The target is a peptidase S24/S26A/S26B/S26C domain-containing protein from Nitrospirota.

Target sequence: MLLRTPPIKPERLGKANYFALRVRGDSMIGAGINEDDHVIVQQQETARNGDIVVALLGDETTVKFLRISGKELFLEAANPAYPPIPFTAKAHEPKILGRVVGLYRSIP

Starting nanobody, numbered sequentially along its chain: EVKLVESGGGLVQPGGSLRLSCAASGSISNFLAIGWYRQTPGKQRDLVADIIPGDRKRYGDSVKGRFTISRDNTKNTVYLQMNSLKPEDTAVYYCYGLDGDNDKYWGQGTQVTVSS

Computed backbone of the complex, before any changes:
Amino acid sequence: MLLRTPPIKPERLGKANYFALRVRGDSMIGAGINEDDHVIVQQQETARNGDIVVALLGDETTVKFLRISGKELFLEAANPAYPPIPFTAKAHEPKILGRVVGLYRSIP
Amino acid sequence: EVKLVESGGGLVQPGGSLRLSCAASGSISNFLAIGWYRQTPGKQRDLVADIIPGDRKRYGDSVKGRFTISRDNTKNTVYLQMNSLKPEDTAVYYCYGLDGDNDKYWGQGTQVTVSS
């Protein structure tokens, strides 16, 4: 279960599944998401412009803003050191795994 | 620390079927991807099929409609049912997984050969 009271189980009323992902790297520090944070992700196939998403690109995950510009979708870091990644960059069938809805961080 | 072990590979005639199994040494219920890649000599590994969050499945274009992925979480096992096999399906098939810590796991591979 996540850090909070879980939502209604999927088999009772629609789907509201969540998972956690440990963040690697510093591409989202400008959004307050640091290396070794755990993002809490609502499982969903789509997202809107400006959402923070977890995407699967081949066998790699990434946490980024989803940006829509005209006909194009990009994965954009919250760190100027990282260039935008086109969502259609065809390594393997790219997929949105879900939308980031929270995070937790261990307090030393 | 999860180990993945493939089985079920072998030699089969075109049009035949095989079922690959991948047994995991621990729970795979929290994996963000669990499934199969394949590799022919001199080429990169290509996605064959996997299961991702929401019980969604990905399939490589060349195998859609012929291959079916499934899993049994009580046995920590993933299956690949391969039907209507073609010579082009000849490859080493690797089980792979990706967990919530962003760690990747690969099996040792099992050879599938489709030949008359």
């Amino acid at each position: 279960m996540l850090l909070r009271t879980p939502p209604i189980k999927p088999e009772r009323l629609g789907k509201a599944n969540y998972f956690a992902l440990r963040v690697r790297g510093d591409s989202m520090i400008g959004a307050g998401i640091n290396e070794d944070d755990h993002v809490i992700v609502q499982q969903q196939e789509t997202a809107r412009n400006g959402d923070i998403v977890v995407a699967l690109l081949g066998d790699e995950t990434t946490v980024k803003f989803l940006r829509i510009s005209g006909k194009e979708l990009f994965l954009e870091a919250a760190n100027p050191a990282y260039p935008p990644i086109p969502f259609t960059a065809k390594a393997h069938e790219p997929k949105i795994l879900g939308r980031v809805v929270g995070l937790y961080r261990s307090i030393p | 620390e999860v180990k993945l072990v493939e089985s079920g590979g072998g030699l089969v005639q075109p049009g035949g079927s095989l079922r690959l199994s991948c047994a995991a040494s621990g729970s795979i219920s929290n994996f963000l991807a669990i499934g199969w890649y394949r590799q022919t000599p001199g080429k990169q590994r290509d996605l064959v099929a996997d299961i991702i969050p929401g019980d969604r499945k990905r399939y490589g274009d060349s195998v859609k409609g012929r291959f079916t992925i499934s899993r049994d979480n009580t046995k920590n096992t993933v299956y690949l049912q391969m039907n209507s096999l073609k010579p082009e399906d000849t490859a080493v098939y690797y089980c792979y997984g990706l967990d919530g810590d962003n760690d990747k796991y690969w099996g040792q591979g099992t050879q599938v050969t489709v030949s008359s």

All structures and binding outcomes here are computed predictions, not measurements, and may be mistaken.

Q: How do Y96K and G100W, both in the binder's CDR3, compare with the starting design?

A: The pair ranks better and becomes the current lead. Y96 rested against the target's D59, whereas K96 hydrogen-bonds to that residue's backbone and brings a positive charge near an acidic loop. G100 made a backbone hydrogen bond with the target's R22; W100 instead lies against the target's K9, P10 and F19. A broad indole ring plausibly suits these proline and aromatic surfaces, though the two mutations share the credit.

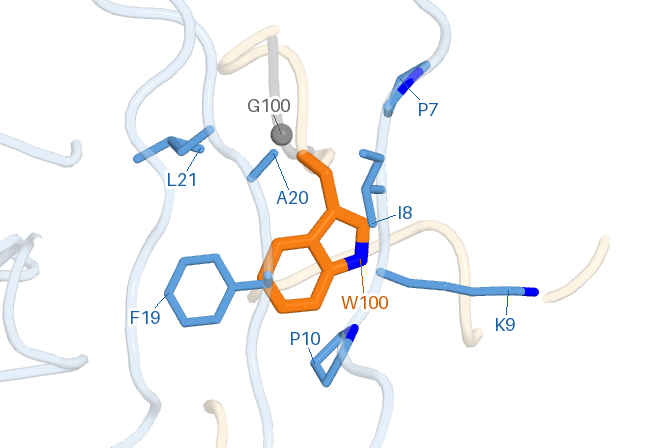
G100W beside the target's K9, P10 and F19, with the old side chain in gray, the new one in orange and target residues in blue. These views use one predicted model apiece and draw its polar contacts as dashes; the text goes by what most predictions agree on, which may be fewer bonds.

Q: What happens when the current lead takes R58L in CDR2?

A: It ranks worse. R58 lay along the target's L56 and K95 and hydrogen-bonded to the backbone of its G58. Leucine is shorter and has no side-chain donor. The binder adopts a different pose, with L58 against the target's H38 and Y104, suggesting that arginine helps fix the orientation.

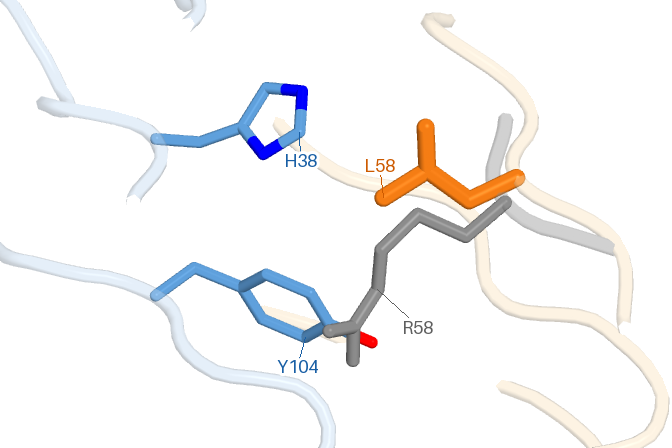
R58L near the target's H38 and Y104, with the old binder laid onto the new pose.

Q: Suppose R58L is combined with K104H in CDR3?

A: This version ranks far worse than the current lead. L58 again meets the target's H38 and Y104 in a different pose. The binder's K104 formed salt bridges with the target's D59 and E60, but the shorter, mostly neutral histidine finds no stable partner. Since R58L alone costs less, losing that charge pairing probably adds to the penalty.

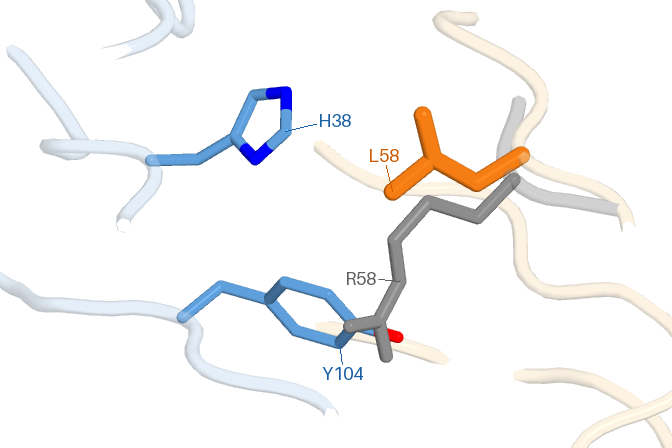
R58L and the target's H38 and Y104, with the earlier binder overlaid on the new pose.

Q: How does L32G, in CDR1, fare?

A: The glycine variant ranks worse. L32 sat against the target's T61, on a strand, and glycine has no side chain to take its place. The binder's N102 also stops packing there. Leucine's nonpolar bulk seems to fill useful space.

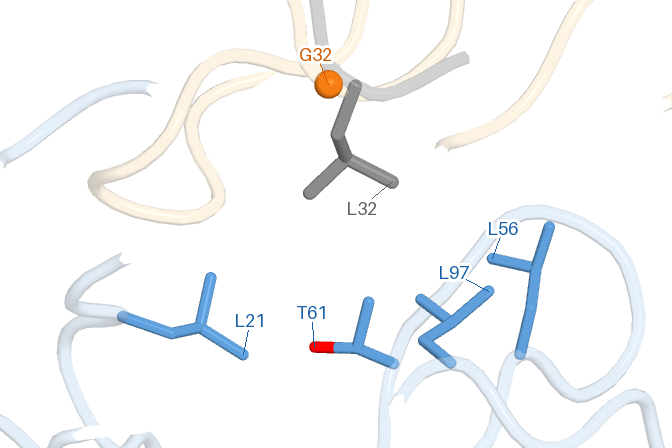
L32G among the target's L21, L56, T61 and L97.

Q: What comes of N102Q in CDR3?

A: It ranks better and is carried forward, joining K96 and W100 in the current lead. Like asparagine, glutamine touches the target's L21 and hydrogen-bonds to T61 and the backbone of R22, though it no longer packs against R24 or T61. Elsewhere, the binder's N30 gains a hydrogen bond to the target's K9, and K96 trades its backbone bond for a salt bridge with the target's D59. The binder's D103 loses its salt bridge to the target's R24. The extra methylene may keep the amide's bonds while letting nearby residues settle more favorably.

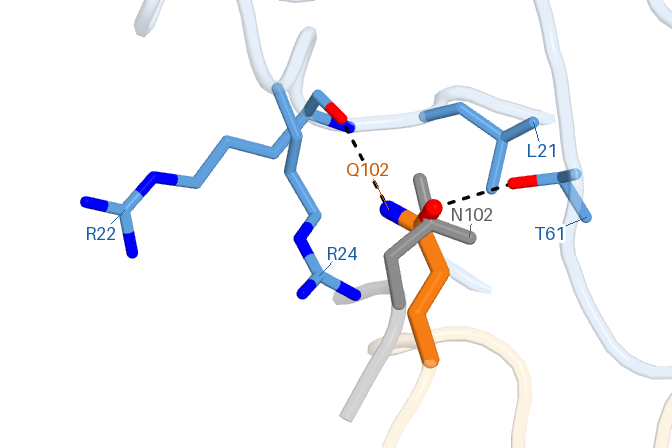
N102Q with the target's L21, R22, R24 and T61.

Q: Where does the current lead stand after R58L together with D101E in CDR3?

A: The double mutant ranks far worse. The pose shifts, and L58 exchanges arginine's partners for the target's H38 and Y104. The binder's I52 leaves the target's L56 and K95, and K96 stops packing against D59. D101 only grazed the target's I8, and E101 holds no lasting contact. R58L is the likely culprit given its earlier showing, but a cost from glutamate cannot be excluded.

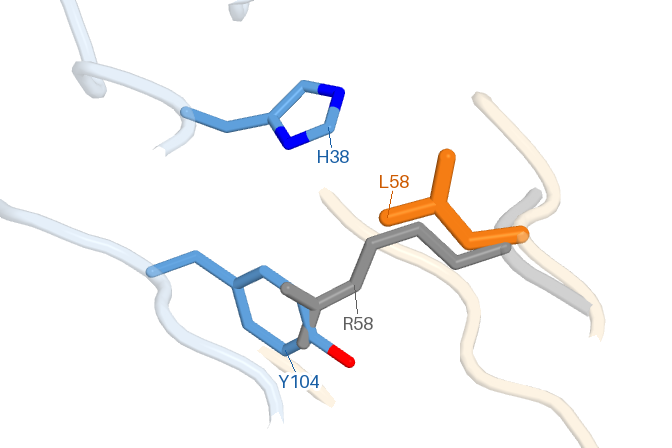
R58L beside the target's H38 and Y104, with the previous binder placed on the new pose.

Q: And D101N by itself?

A: The ranking is about the same, so the current lead stays. Aspartate brushed the target's I8, while N101 makes a hydrogen bond through its backbone to the target's R24. Neither that bond nor the lost negative charge seems to matter much here.

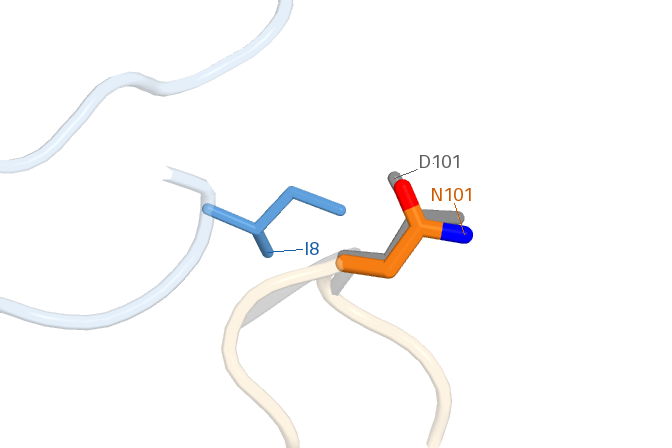
D101N near the target's I8.

Q: What if W100G and Q102N restore two of the starting CDR3 residues?

A: The result ranks worse. W100 covered the target's I8, K9, P10 and F19, whereas glycine offers only its backbone bond with R22. N102 keeps the hydrogen bonds to the target's R22 and T61 but packs against R24 instead of L21. The pose shifts, and the binder's N30 loses its bond to the target's K9. Q102 has already shown a benefit alone, so this round does not isolate tryptophan's contribution.

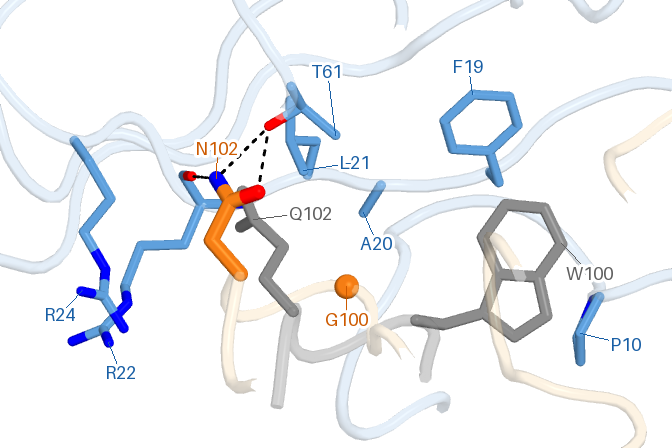
W100G and Q102N with the target's P10, F19, L21, R22, R24 and T61.

Q: How does the binder do with tyrosines from K96Y and W100Y?

A: It ranks far worse, and no reliable pose emerges. Tyrosine cannot reproduce K96's salt bridge to the target's D59, and its smaller ring may cover the patch from I8 to P10 and F19 less well than tryptophan. The starting design did have a pose with Y96, however, so that residue alone is not a full explanation.

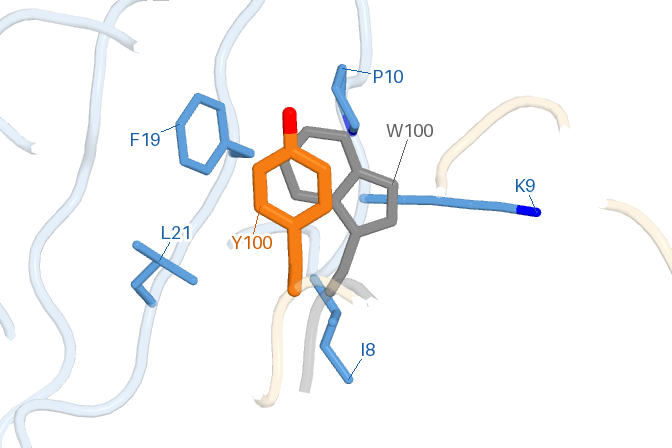
W100Y placed on the earlier design's pose, near the target's I8, K9, P10 and F19.

Q: What is the effect of P53I in CDR2 plus K96H in CDR3?

A: Together they rank far worse, leaving the binder's placement uncertain. P53 rested on the target's L97, and K96 paired with its D59. Isoleucine remains hydrophobic but removes proline's restraint on the loop, while histidine largely gives up the charge. Either could be responsible.

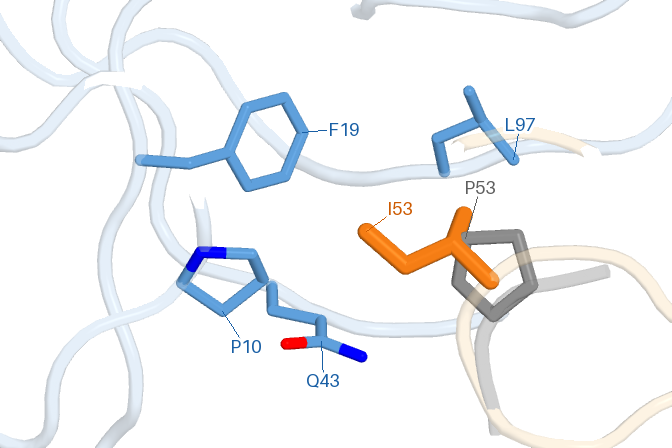
P53I laid onto the earlier design's pose beside the target's F19, Q43 and L97.

Q: How do two CDR3 serines, W100S and Q102S, compare with the current lead?

A: They rank worse. S100 makes the backbone bond to the target's R22, as glycine did, but leaves tryptophan's patch around P10 and F19. S102 keeps the hydrogen bond to the target's T61 and loses glutamine's contacts with L21 and R22. Serine is probably too short at one or both positions.

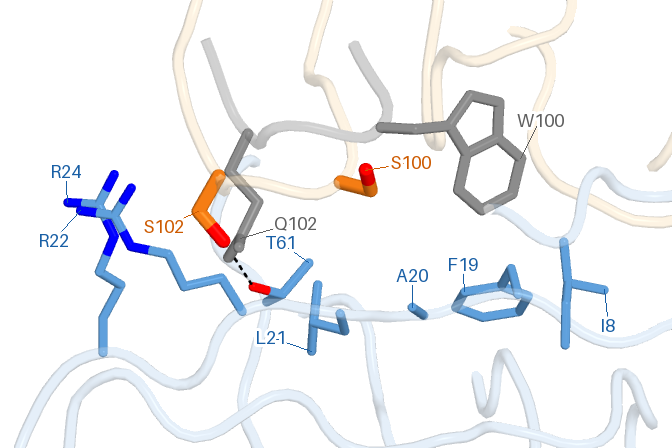
W100S and Q102S amid the target's I8, F19, L21, R22 and T61.

Q: What does D55G do in CDR2?

A: It leaves the ranking essentially unchanged and is not kept. Neither aspartate nor glycine has a persistent contact with the target, which fits the result. The binder's D101 gains a backbone hydrogen bond to the target's R24, again without evident benefit.

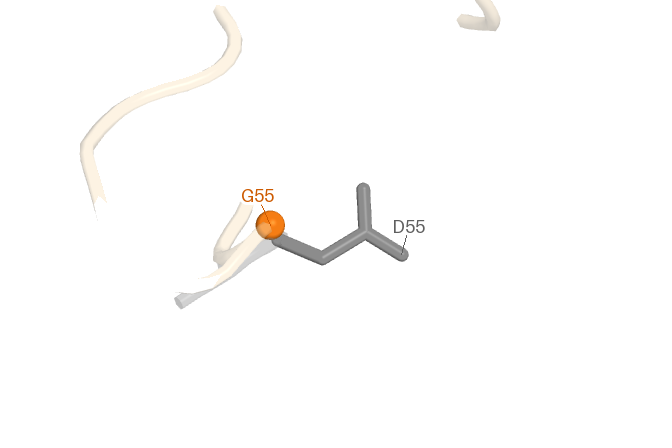
D55G, with no target residue close enough to be drawn.

Q: What follows from S29H and L32T, both in CDR1?

A: This round ranks far worse. Light contact with the target's K9 by S29 gives way to light contact with F19 by H29. T32 keeps leucine's partner, the target's T61, and adds L97. Yet W100 loses the target's I8 and K9, and K96 returns to a backbone bond with D59. The cost may lie in this disturbance of CDR3, though it cannot be assigned to either mutation.

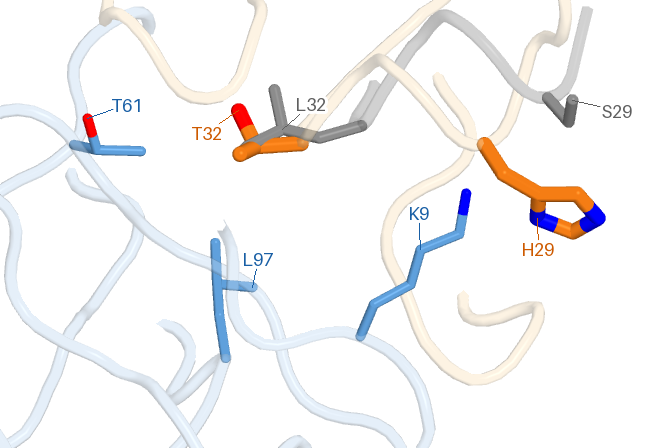
S29H and L32T with the target's K9, T61 and L97.

Q: How does the CDR1 pair L32Y and A33V perform?

A: Far worse is how it ranks, with no dependable binding arrangement predicted. L32 lay against the target's T61, and A33 just reached its L56. Both replacements are bulkier and might crowd these strands, but without a pose that remains a guess.

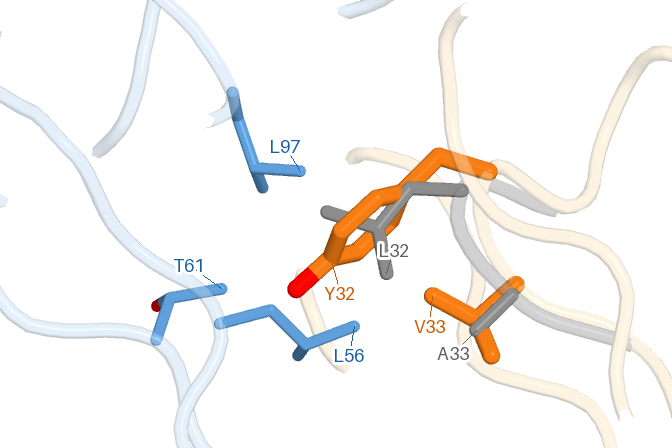
L32Y and A33V set onto the earlier design's pose near the target's L56, T61 and L97.

Q: What about L32K in CDR1 with G54A in CDR2?

A: The variant ranks far worse and cannot be placed with confidence. Lysine puts a charge where leucine packed against the target's T61. G54 only skimmed the target's Q43 and E45, but alanine could restrict the loop's backbone. The two effects cannot be separated.

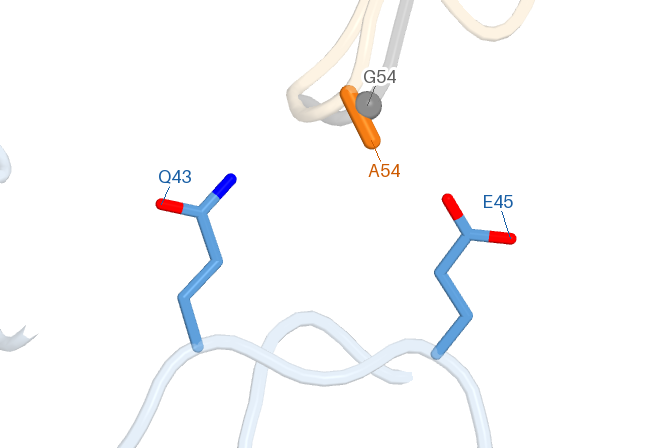
G54A on the earlier design's pose, next to the target's Q43 and E45.

Q: Where do R58H in CDR2 and K96Y in CDR3 leave the design?

A: They leave it ranking far worse, without a trustworthy pose. Histidine lacks the reach of R58, which spanned the target's L56, K95 and G58 backbone, and tyrosine lacks the charge K96 offered to D59. Losing both probably leaves this target loop poorly held.

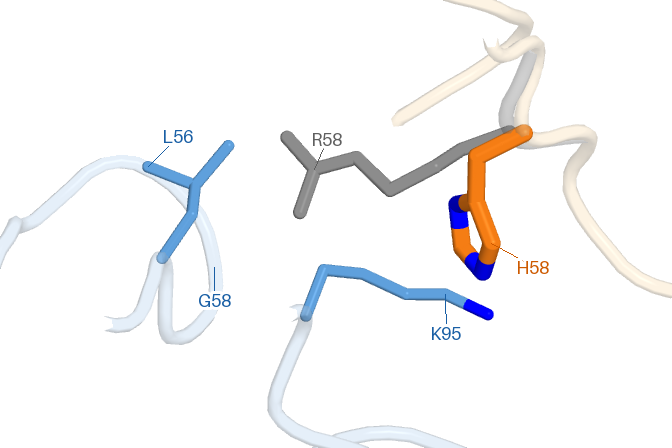
R58H overlaid on the earlier design's pose with the target's L56, G58 and K95.

The best design overall comes from round 5 and carries Y96K, G100W and N102Q. It ranks far better than the start, and its interface is predicted with confidence.

Final sequence: EVKLVESGGGLVQPGGSLRLSCAASGSISNFLAIGWYRQTPGKQRDLVADIIPGDRKRYGDSVKGRFTISRDNTKNTVYLQMNSLKPEDTAVYYCKGLDWDQDKYWGQGTQVTVSS

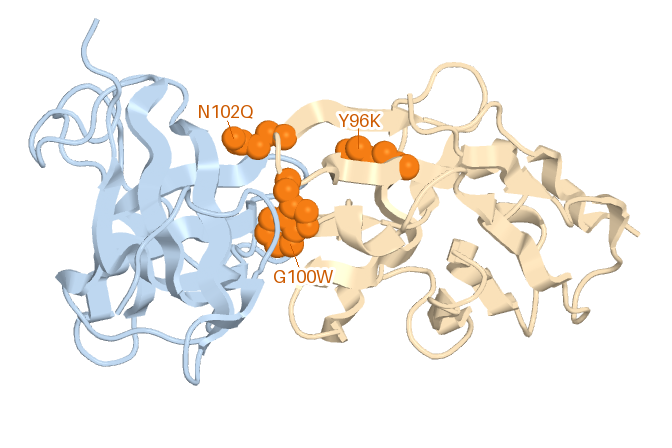
The whole final complex, with the target in pale blue, the binder in pale orange and side chains that differ from the start as orange spheres.

Against this target, the predictions favor long, positively charged side chains around the loop from G58 to E60. The binder's R58 reaches the backbone there, K96 pairs with D59, and K104 pairs with D59 and E60. They also favor tryptophan at binder position 100, over the target's I8, K9, P10 and F19, and glutamine at 102, bonding to its R22 and T61. The evidence is most direct for R58, Q102 and the nonpolar L32, each tested alone; K96, W100 and K104 changed only alongside other mutations.

In the model, the binder's I52 and P53 add packing against the target's L56, K95 and L97, while its R56 pairs with E45 and its N30 bonds to K9. Binder positions 55 and 101 tolerate glycine and asparagine, respectively. The predictions argue against replacing R58 or L32, removing the lysines that face the acidic loop, or shrinking positions 100 and 102.